A tryptophan stands amid the hydrophobic side chains of a helical patch on the target, a DUF2383 domain-containing protein from Sphingobacterium. Facing it is an 84-residue helical minibinder.

Target sequence: MENVDKKIDIVNQAVEINNDRIKGYEKAVEIAGESNLRELQALFRQYIDQSRQFIIELSPYLEQFGEEPTEETKFSGKIFRIWMDIKSAMSPSINQAILECCEKGEDEFKETYKKLLSECLDDYQDLIDLLQNQLAIAMEAHQHIKELRDL

Starting binder sequence: SSEEERARAEAELRELAARLRDQYDGGLDVDEALRLLREAAKSASPLVRIAAEMTLEIAENDDPEEAIAIFMKYLEEFLEELDQ

Computed backbone of the complex, before any changes:
Amino acid sequence: MENVDKKIDIVNQAVEINNDRIKGYEKAVEIAGESNLRELQALFRQYIDQSRQFIIELSPYLEQFGEEPTEETKFSGKIFRIWMDIKSAMSPSINQAILECCEKGEDEFKETYKKLLSECLDDYQDLIDLLQNQLAIAMEAHQHIKELRDL
Amino acid sequence: SSEEERARAEAELRELAARLRDQYDGGLDVDEALRLLREAAKSASPLVRIAAEMTLEIAENDDPEEAIAIFMKYLEEFLEELDQ
Repeated sequence: MENVDKKIDIVNQAVEINNDRIKGYEKAVEIAGESNLRELQALFRQYIDQSRQFIIELSPYLEQFGEEPTEETKFSGKIFRIWMDIKSAMSPSINQAILECCEKGEDEFKETYKKLLSECLDDYQDLIDLLQNQLAIAMEAHQHIKELRDL
Repeated sequence: SSEEERARAEAELRELAARLRDQYDGGLDVDEALRLLREAAKSASPLVRIAAEMTLEIAENDDPEEAIAIFMKYLEEFLEELDQ
């Protein structure tokens, strides 16, 4: 009984941070479009699709209990996206500003997934495997963002 | 020039951060923080206005204490980045 509620909560938090990741990269696409950075926009869209796929993979863990994936984002994420706009507008290098914000977003995603994994109970092995796989994919994206930022 | 506009926005954001931090260190006074944000929302700087207006909208429709704390966090982080 309590086990099911905890699993649902973990999955909804995973969905929520993916919603934030999508909104963050959507903002990044918008800002990059203002600077005509087509290859960067394409990369950001790839990562949007990545998080959409993660939500699809998480949805069965909610649907089996009559729940739907949350469409909510974190409160801190909403304010962070305000600061994405401000930082980009104030930066002499829009590319650098965007990539720094994306790196911070990927770091938050990573820390959130690590926290959720630490909360999983021993009998959640299928969910643990899924979250670990999604995290590994996101960490590759994070590393690529860091490499582009550091050019 | 846009460099002058950025410098003006930066100065206003530093003043705002200092005033918010000053009242926060004595315990968050939500009414005073909101007043400071409303004052910033009247700024001649579009960047300062947008930051304040959007934060106020979130604060007025949700948890003002949390919205203010998070705004301060990101504002201070941004100013630290400029010092690097």

All structures and binding changes here come from computer prediction, and none is measured in the lab.

That tryptophan is the target's W83, and at the start the binder meets it with L13, F71, Y74, L75 and F78. The site runs from the target's F75 to S91, with K104 nearby. Each round mutates the best design so far, initially the starting binder, and is compared with it.

Q: Will the target be bound less tightly after I to K at position 50 and Y to L at position 74?

A: Yes, less tightly, by prediction. In the binder's third helix, K50 gains a salt bridge to the target's D85, where isoleucine had no steady contact. In the fourth helix, L74 still touches the target's I79, F80 and W83. Leucine may fill that space less well than an aromatic ring, but this round cannot separate the mutations. Both are dropped.

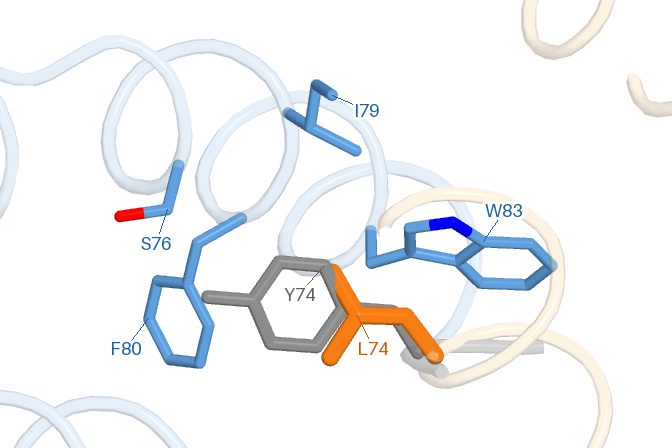
Y to L at binder position 74 beside the target's S76, I79, F80 and W83, with the old side chain gray, the new one orange and target residues blue. Here and below, any dashes link polar atoms that lie close in one sampled model; the discussion ignores those that don't recur across predictions.

Q: Do M to Y at position 54 and L to W at position 75 weaken or strengthen binding?

A: They greatly weaken predicted binding. The binder's M54 lies against the target's I82, and its L75 against W83, but the variant has no reliable placement on the target. Either larger ring might crowd the interface, and neither is kept.

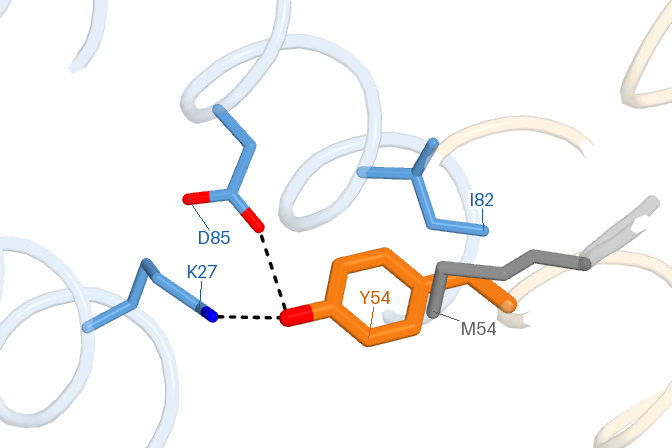
M to Y at binder position 54, with the target's K27, I82 and D85.

Q: With L to D at position 47, does the binder still hold onto the target as well as before?

A: No, it is predicted to hold on far less well. L47, in the binder's third helix, covers the target's I86, A89 and M90, and with aspartate no convincing complex forms. A short, charged side chain probably pays heavily for shedding water against this nonpolar patch. Leucine stays.

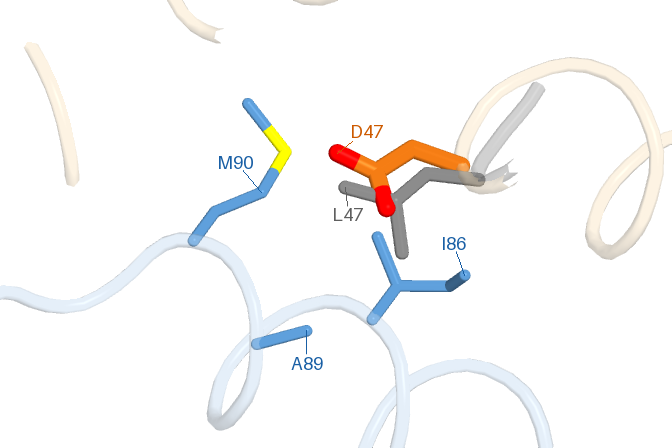
L to D at binder position 47, overlaid on the earlier design's pose, with the target's I86, A89 and M90.

Q: Is the variant with E to R at position 77 a weaker or stronger partner for the target?

A: Much weaker, the prediction suggests. E77, in the binder's fourth helix, forms a salt bridge with the target's K104, while the arginine variant's position on the target is uncertain. Replacing attraction with repulsion between positive charges is a plausible cause. Glutamate stays.

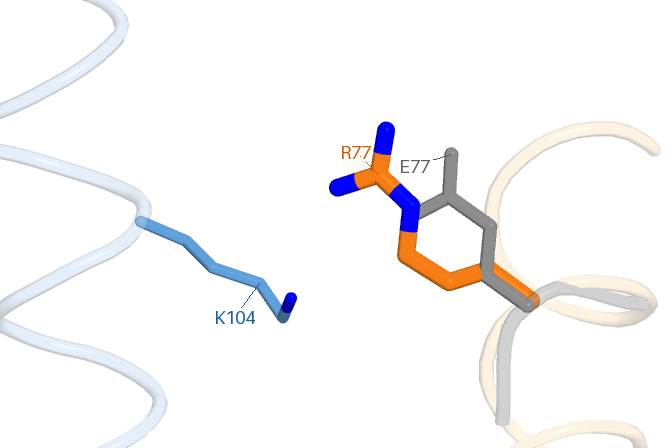
E to R at binder position 77, with the target's K104.

Q: Is binding impaired by R to K at position 6 and D to I at position 63?

A: Yes, predicted binding is severely impaired. R6, in the binder's first helix, rests on the target's M90, and its loop residue D63 only grazes the target's F75. The variant cannot be placed with confidence. These modest contacts do not explain so large a loss, and both mutations are discarded.

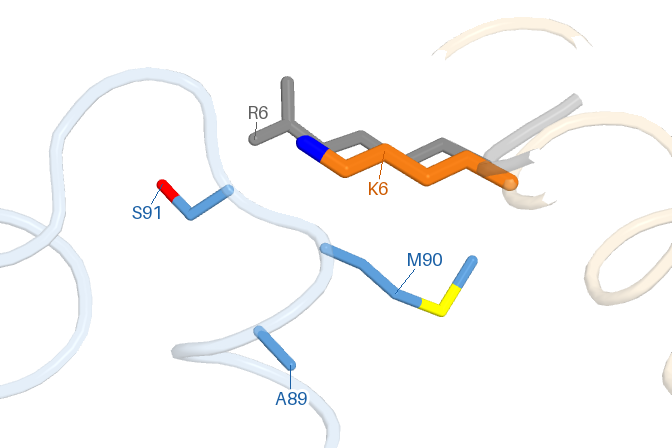
R to K at binder position 6, with the target's A89, M90 and S91.

Q: Are I to K at position 50 and I to V at position 68 deleterious to binding?

A: No, together they are predicted to be advantageous. The binder's K50 reaches the target's D85 and I86 and forms a salt bridge with D85. Position 68 makes no steady target contact before or after. The charge pairing may help, although valine could act through the binder's own packing. Since K50 also features in the first round, suspicion for that loss shifts toward L74. This becomes the best design so far.

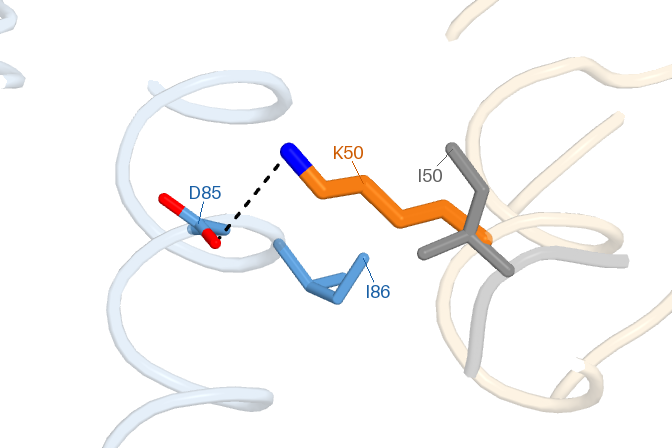
I to K at binder position 50, with the target's D85 and I86.

Q: Will the target be bound less tightly after M to E at position 54?

A: No, more tightly, according to the prediction. Like methionine, the binder's E54 lies against the target's I82. It also brings a negative charge near the target's D85, and the binder's K50 stops packing against that aspartate, so the contacts do not explain the gain. Perhaps glutamate pairs with K50, a helical turn away. The mutation is carried forward.

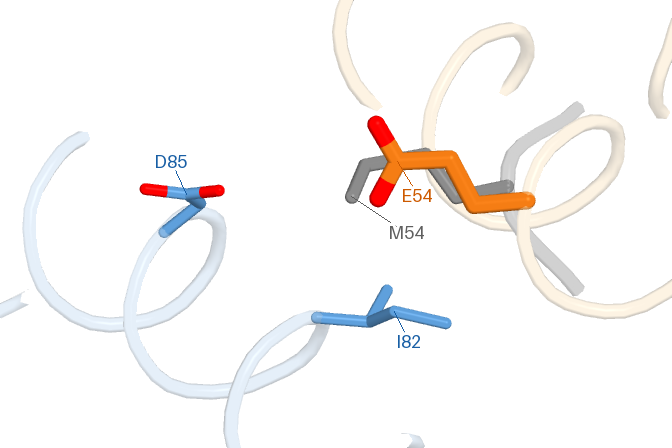
M to E at binder position 54, with the target's I82 and D85.

Q: Do L to M at position 47, I to Y at position 58 and Y to I at position 74 weaken or strengthen binding?

A: They weaken it sharply in the model. Binder position 47 trades the target's A89 and M90 for I86, while position 58 keeps F75 but loses K78. The binder's Y74, which in the best design so far hydrogen-bonds to the backbone of the target's S76, gives way to an isoleucine that lacks this bond and misses F80. New contacts elsewhere apparently fail to compensate. No single mutation can be blamed, and none is kept.

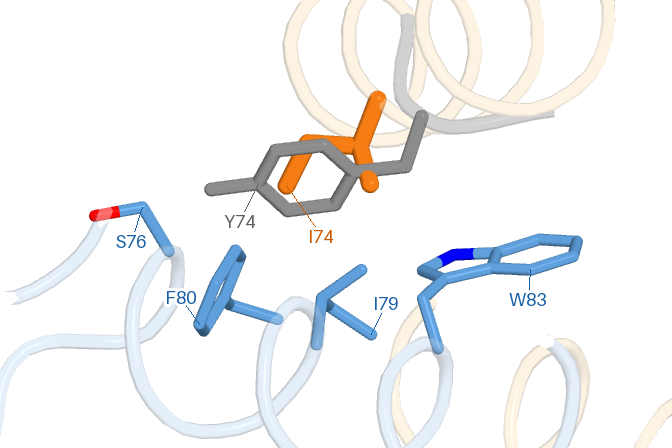
Y to I at binder position 74, with the target's S76, I79, F80 and W83.

Q: With E to Q at position 66, A to T at position 67 and F to I at position 71, does the binder hold on as well as before?

A: No, its predicted hold is far weaker. In the binder's fourth helix, Q66 stays on the target's F75, and T67 settles against F75 and I79. Position 71 moves from the target's W83 to I79, and the binder's L13 and L75 lose W83 too. Uncovering the tryptophan may be the main cost of the combination, which is set aside.

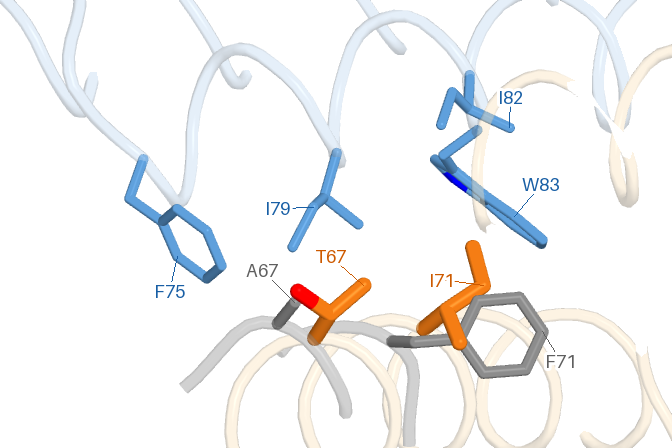
A to T at binder position 67 and F to I at position 71, with the target's F75, I79, I82 and W83.

Q: Is the variant with L to A at both positions 28 and 47 a weaker or stronger partner?

A: Weaker, it appears from the model. The binder's loop position 28 has no steady target contact either way. At position 47, leucine covers the target's A89 and M90, whereas alanine just brushes I86. Alanine is probably too short for this patch, though position 28 could affect the fold. Both leucines stay.

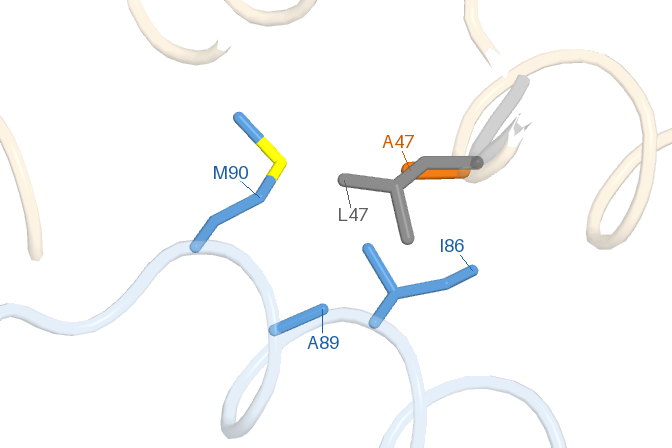
L to A at binder position 47, with the target's I86, A89 and M90.

Q: Is binding impaired by A to K at position 9?

A: Yes, the computed impairment is large. Position 9, in the binder's first helix, touches the target's M90 as either residue. With lysine, however, the binder's R6 loses M90, L13 loses W83 and L47 loses A89, although I58 gains the target's I79. The long, charged side chain seems to push this end of the interface apart. Alanine stays.

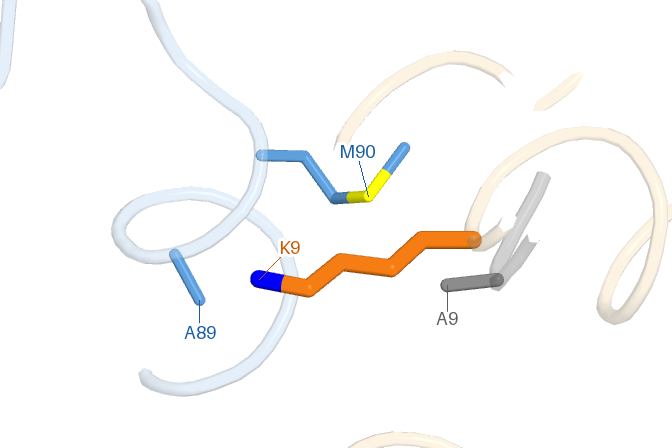
A to K at binder position 9, with the target's A89 and M90.

Q: Is E to K at position 66 deleterious to binding?

A: No, it is predicted to be about neutral. Both binder side chains lie against the target's F75, suggesting that this contact uses their carbon stems and depends little on charge. The best design so far keeps E66.

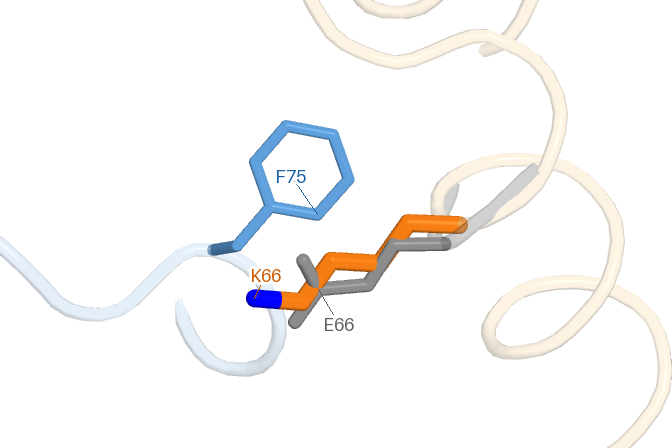
E to K at binder position 66, with the target's F75.

Q: Will the target be bound less tightly after L to K at position 13, Y to N at position 74 and E to K at position 77?

A: Yes, far less tightly, in prediction. The variant finds no dependable binding position. The binder's L13 and Y74 both cover the target's W83, so polar replacements plausibly undermine that nonpolar cluster. The binder's E77 has no steady target contact by now, though lysine there might repel the target's K104. All are dropped.

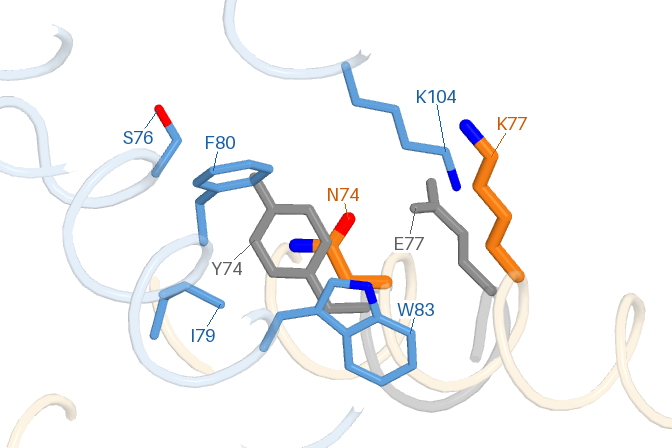
Y to N at binder position 74 and E to K at position 77, with the target's S76, I79, F80, W83 and K104.

Q: Do R to L at position 6, L to N at position 13 and E to D at position 77 weaken or strengthen binding?

A: They weaken modelled binding greatly. The mutations replace the binder's R6, on the target's M90, and its L13, on W83, and shorten its acidic side chain at 77. No trustworthy complex emerges, so the cause remains open. Polar asparagine could also disturb the binder's own core. None is retained.

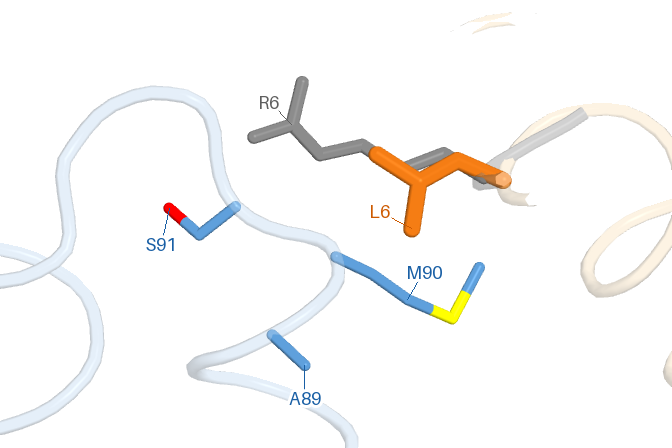
R to L at binder position 6, with the target's A89, M90 and S91.

Q: With S to M at position 1, E to I at position 12 and I to N at position 70, does the binder hold on as well as before?

A: Yes, and it is predicted to hold on even better. The binder's M1 gains a contact with the target's A89, while position 12 remains without a steady one. Its N70 keeps the target's S76 and I79 but gives up F75. Elsewhere, the binder's I58 reaches I79, its D62 forms a salt bridge with the target's K78, and its L13 leaves W83. The added contacts may outweigh the losses, but no mutation earns the credit alone. All are carried forward.

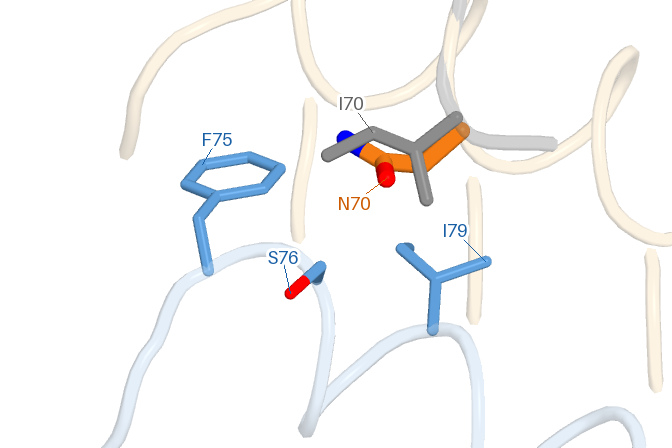
I to N at binder position 70, with the target's F75, S76 and I79.

Q: Is the variant with D to K at position 63 and Y to D at position 74 a weaker or stronger partner?

A: Weaker, the computation indicates. Binder position 63 stays against the target's F75. At 74, aspartate keeps only the target's W83, losing I79, F80 and the hydrogen bond to S76. The binder's D62 loses its salt bridge to K78, while its E77 regains one to K104. Losing the tyrosine is a likely cost, though it is not isolated. Both mutations are dropped.

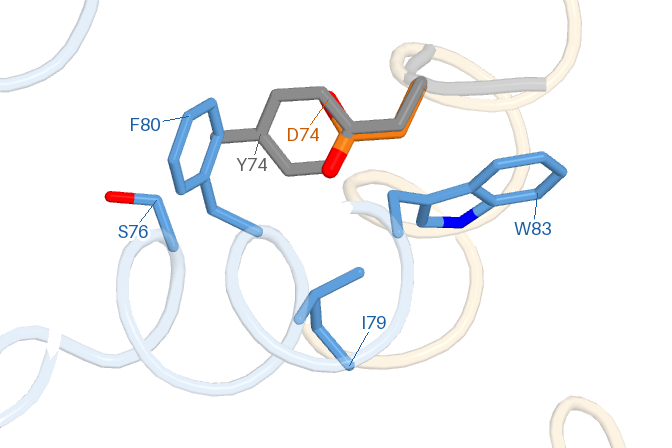
Y to D at binder position 74, with the target's S76, I79, F80 and W83.

The overall best design carries M1, I12, K50, E54, V68 and N70. Its interface is confidently modelled, and its predicted binding is far better than at the start.

Final binder sequence: MSEEERARAEAILRELAARLRDQYDGGLDVDEALRLLREAAKSASPLVRKAAEETLEIAENDDPEEAVANFMKYLEEFLEELDQ

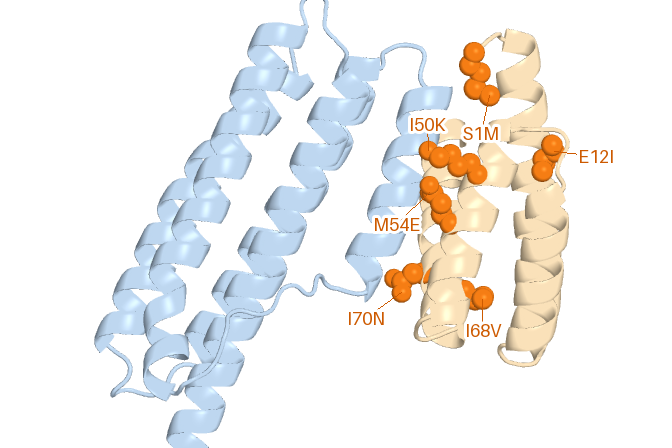
The whole final complex, with the target pale blue, the binder pale orange and side chains that differ from the start as orange spheres.

The predictions favor a binder that surrounds the target's W83 with large nonpolar side chains: F71, Y74, L75 and F78. Tyrosine suits position 74, spanning the target's I79, F80 and W83 while hydrogen-bonding to the S76 backbone. Every variant replacing it fares worse, though each carries other mutations. The target's I86, A89 and M90 favor leucine at binder position 47, with small alanines at 9 and 51 and R6 alongside. At the other end, the binder's I58 covers the target's F75, K78 and I79.

Polar residues fit around this core. Glutamate is favored over methionine at binder position 54, asparagine is accommodated at 70, and 66 accepts either charge. The binder's D62 pairs with the target's K78, and its E81 with K87 and K104. Its K50 arrives with an improvement but has no steady target contact in the final design.

The clearest things to avoid are aspartate at binder position 47, lysine at 9 and arginine at 77, each predicted to be very damaging alone. Combinations that put bulkier rings at 54 and 75, or that strip nonpolar cover from the target's W83 at several positions, are also disfavored.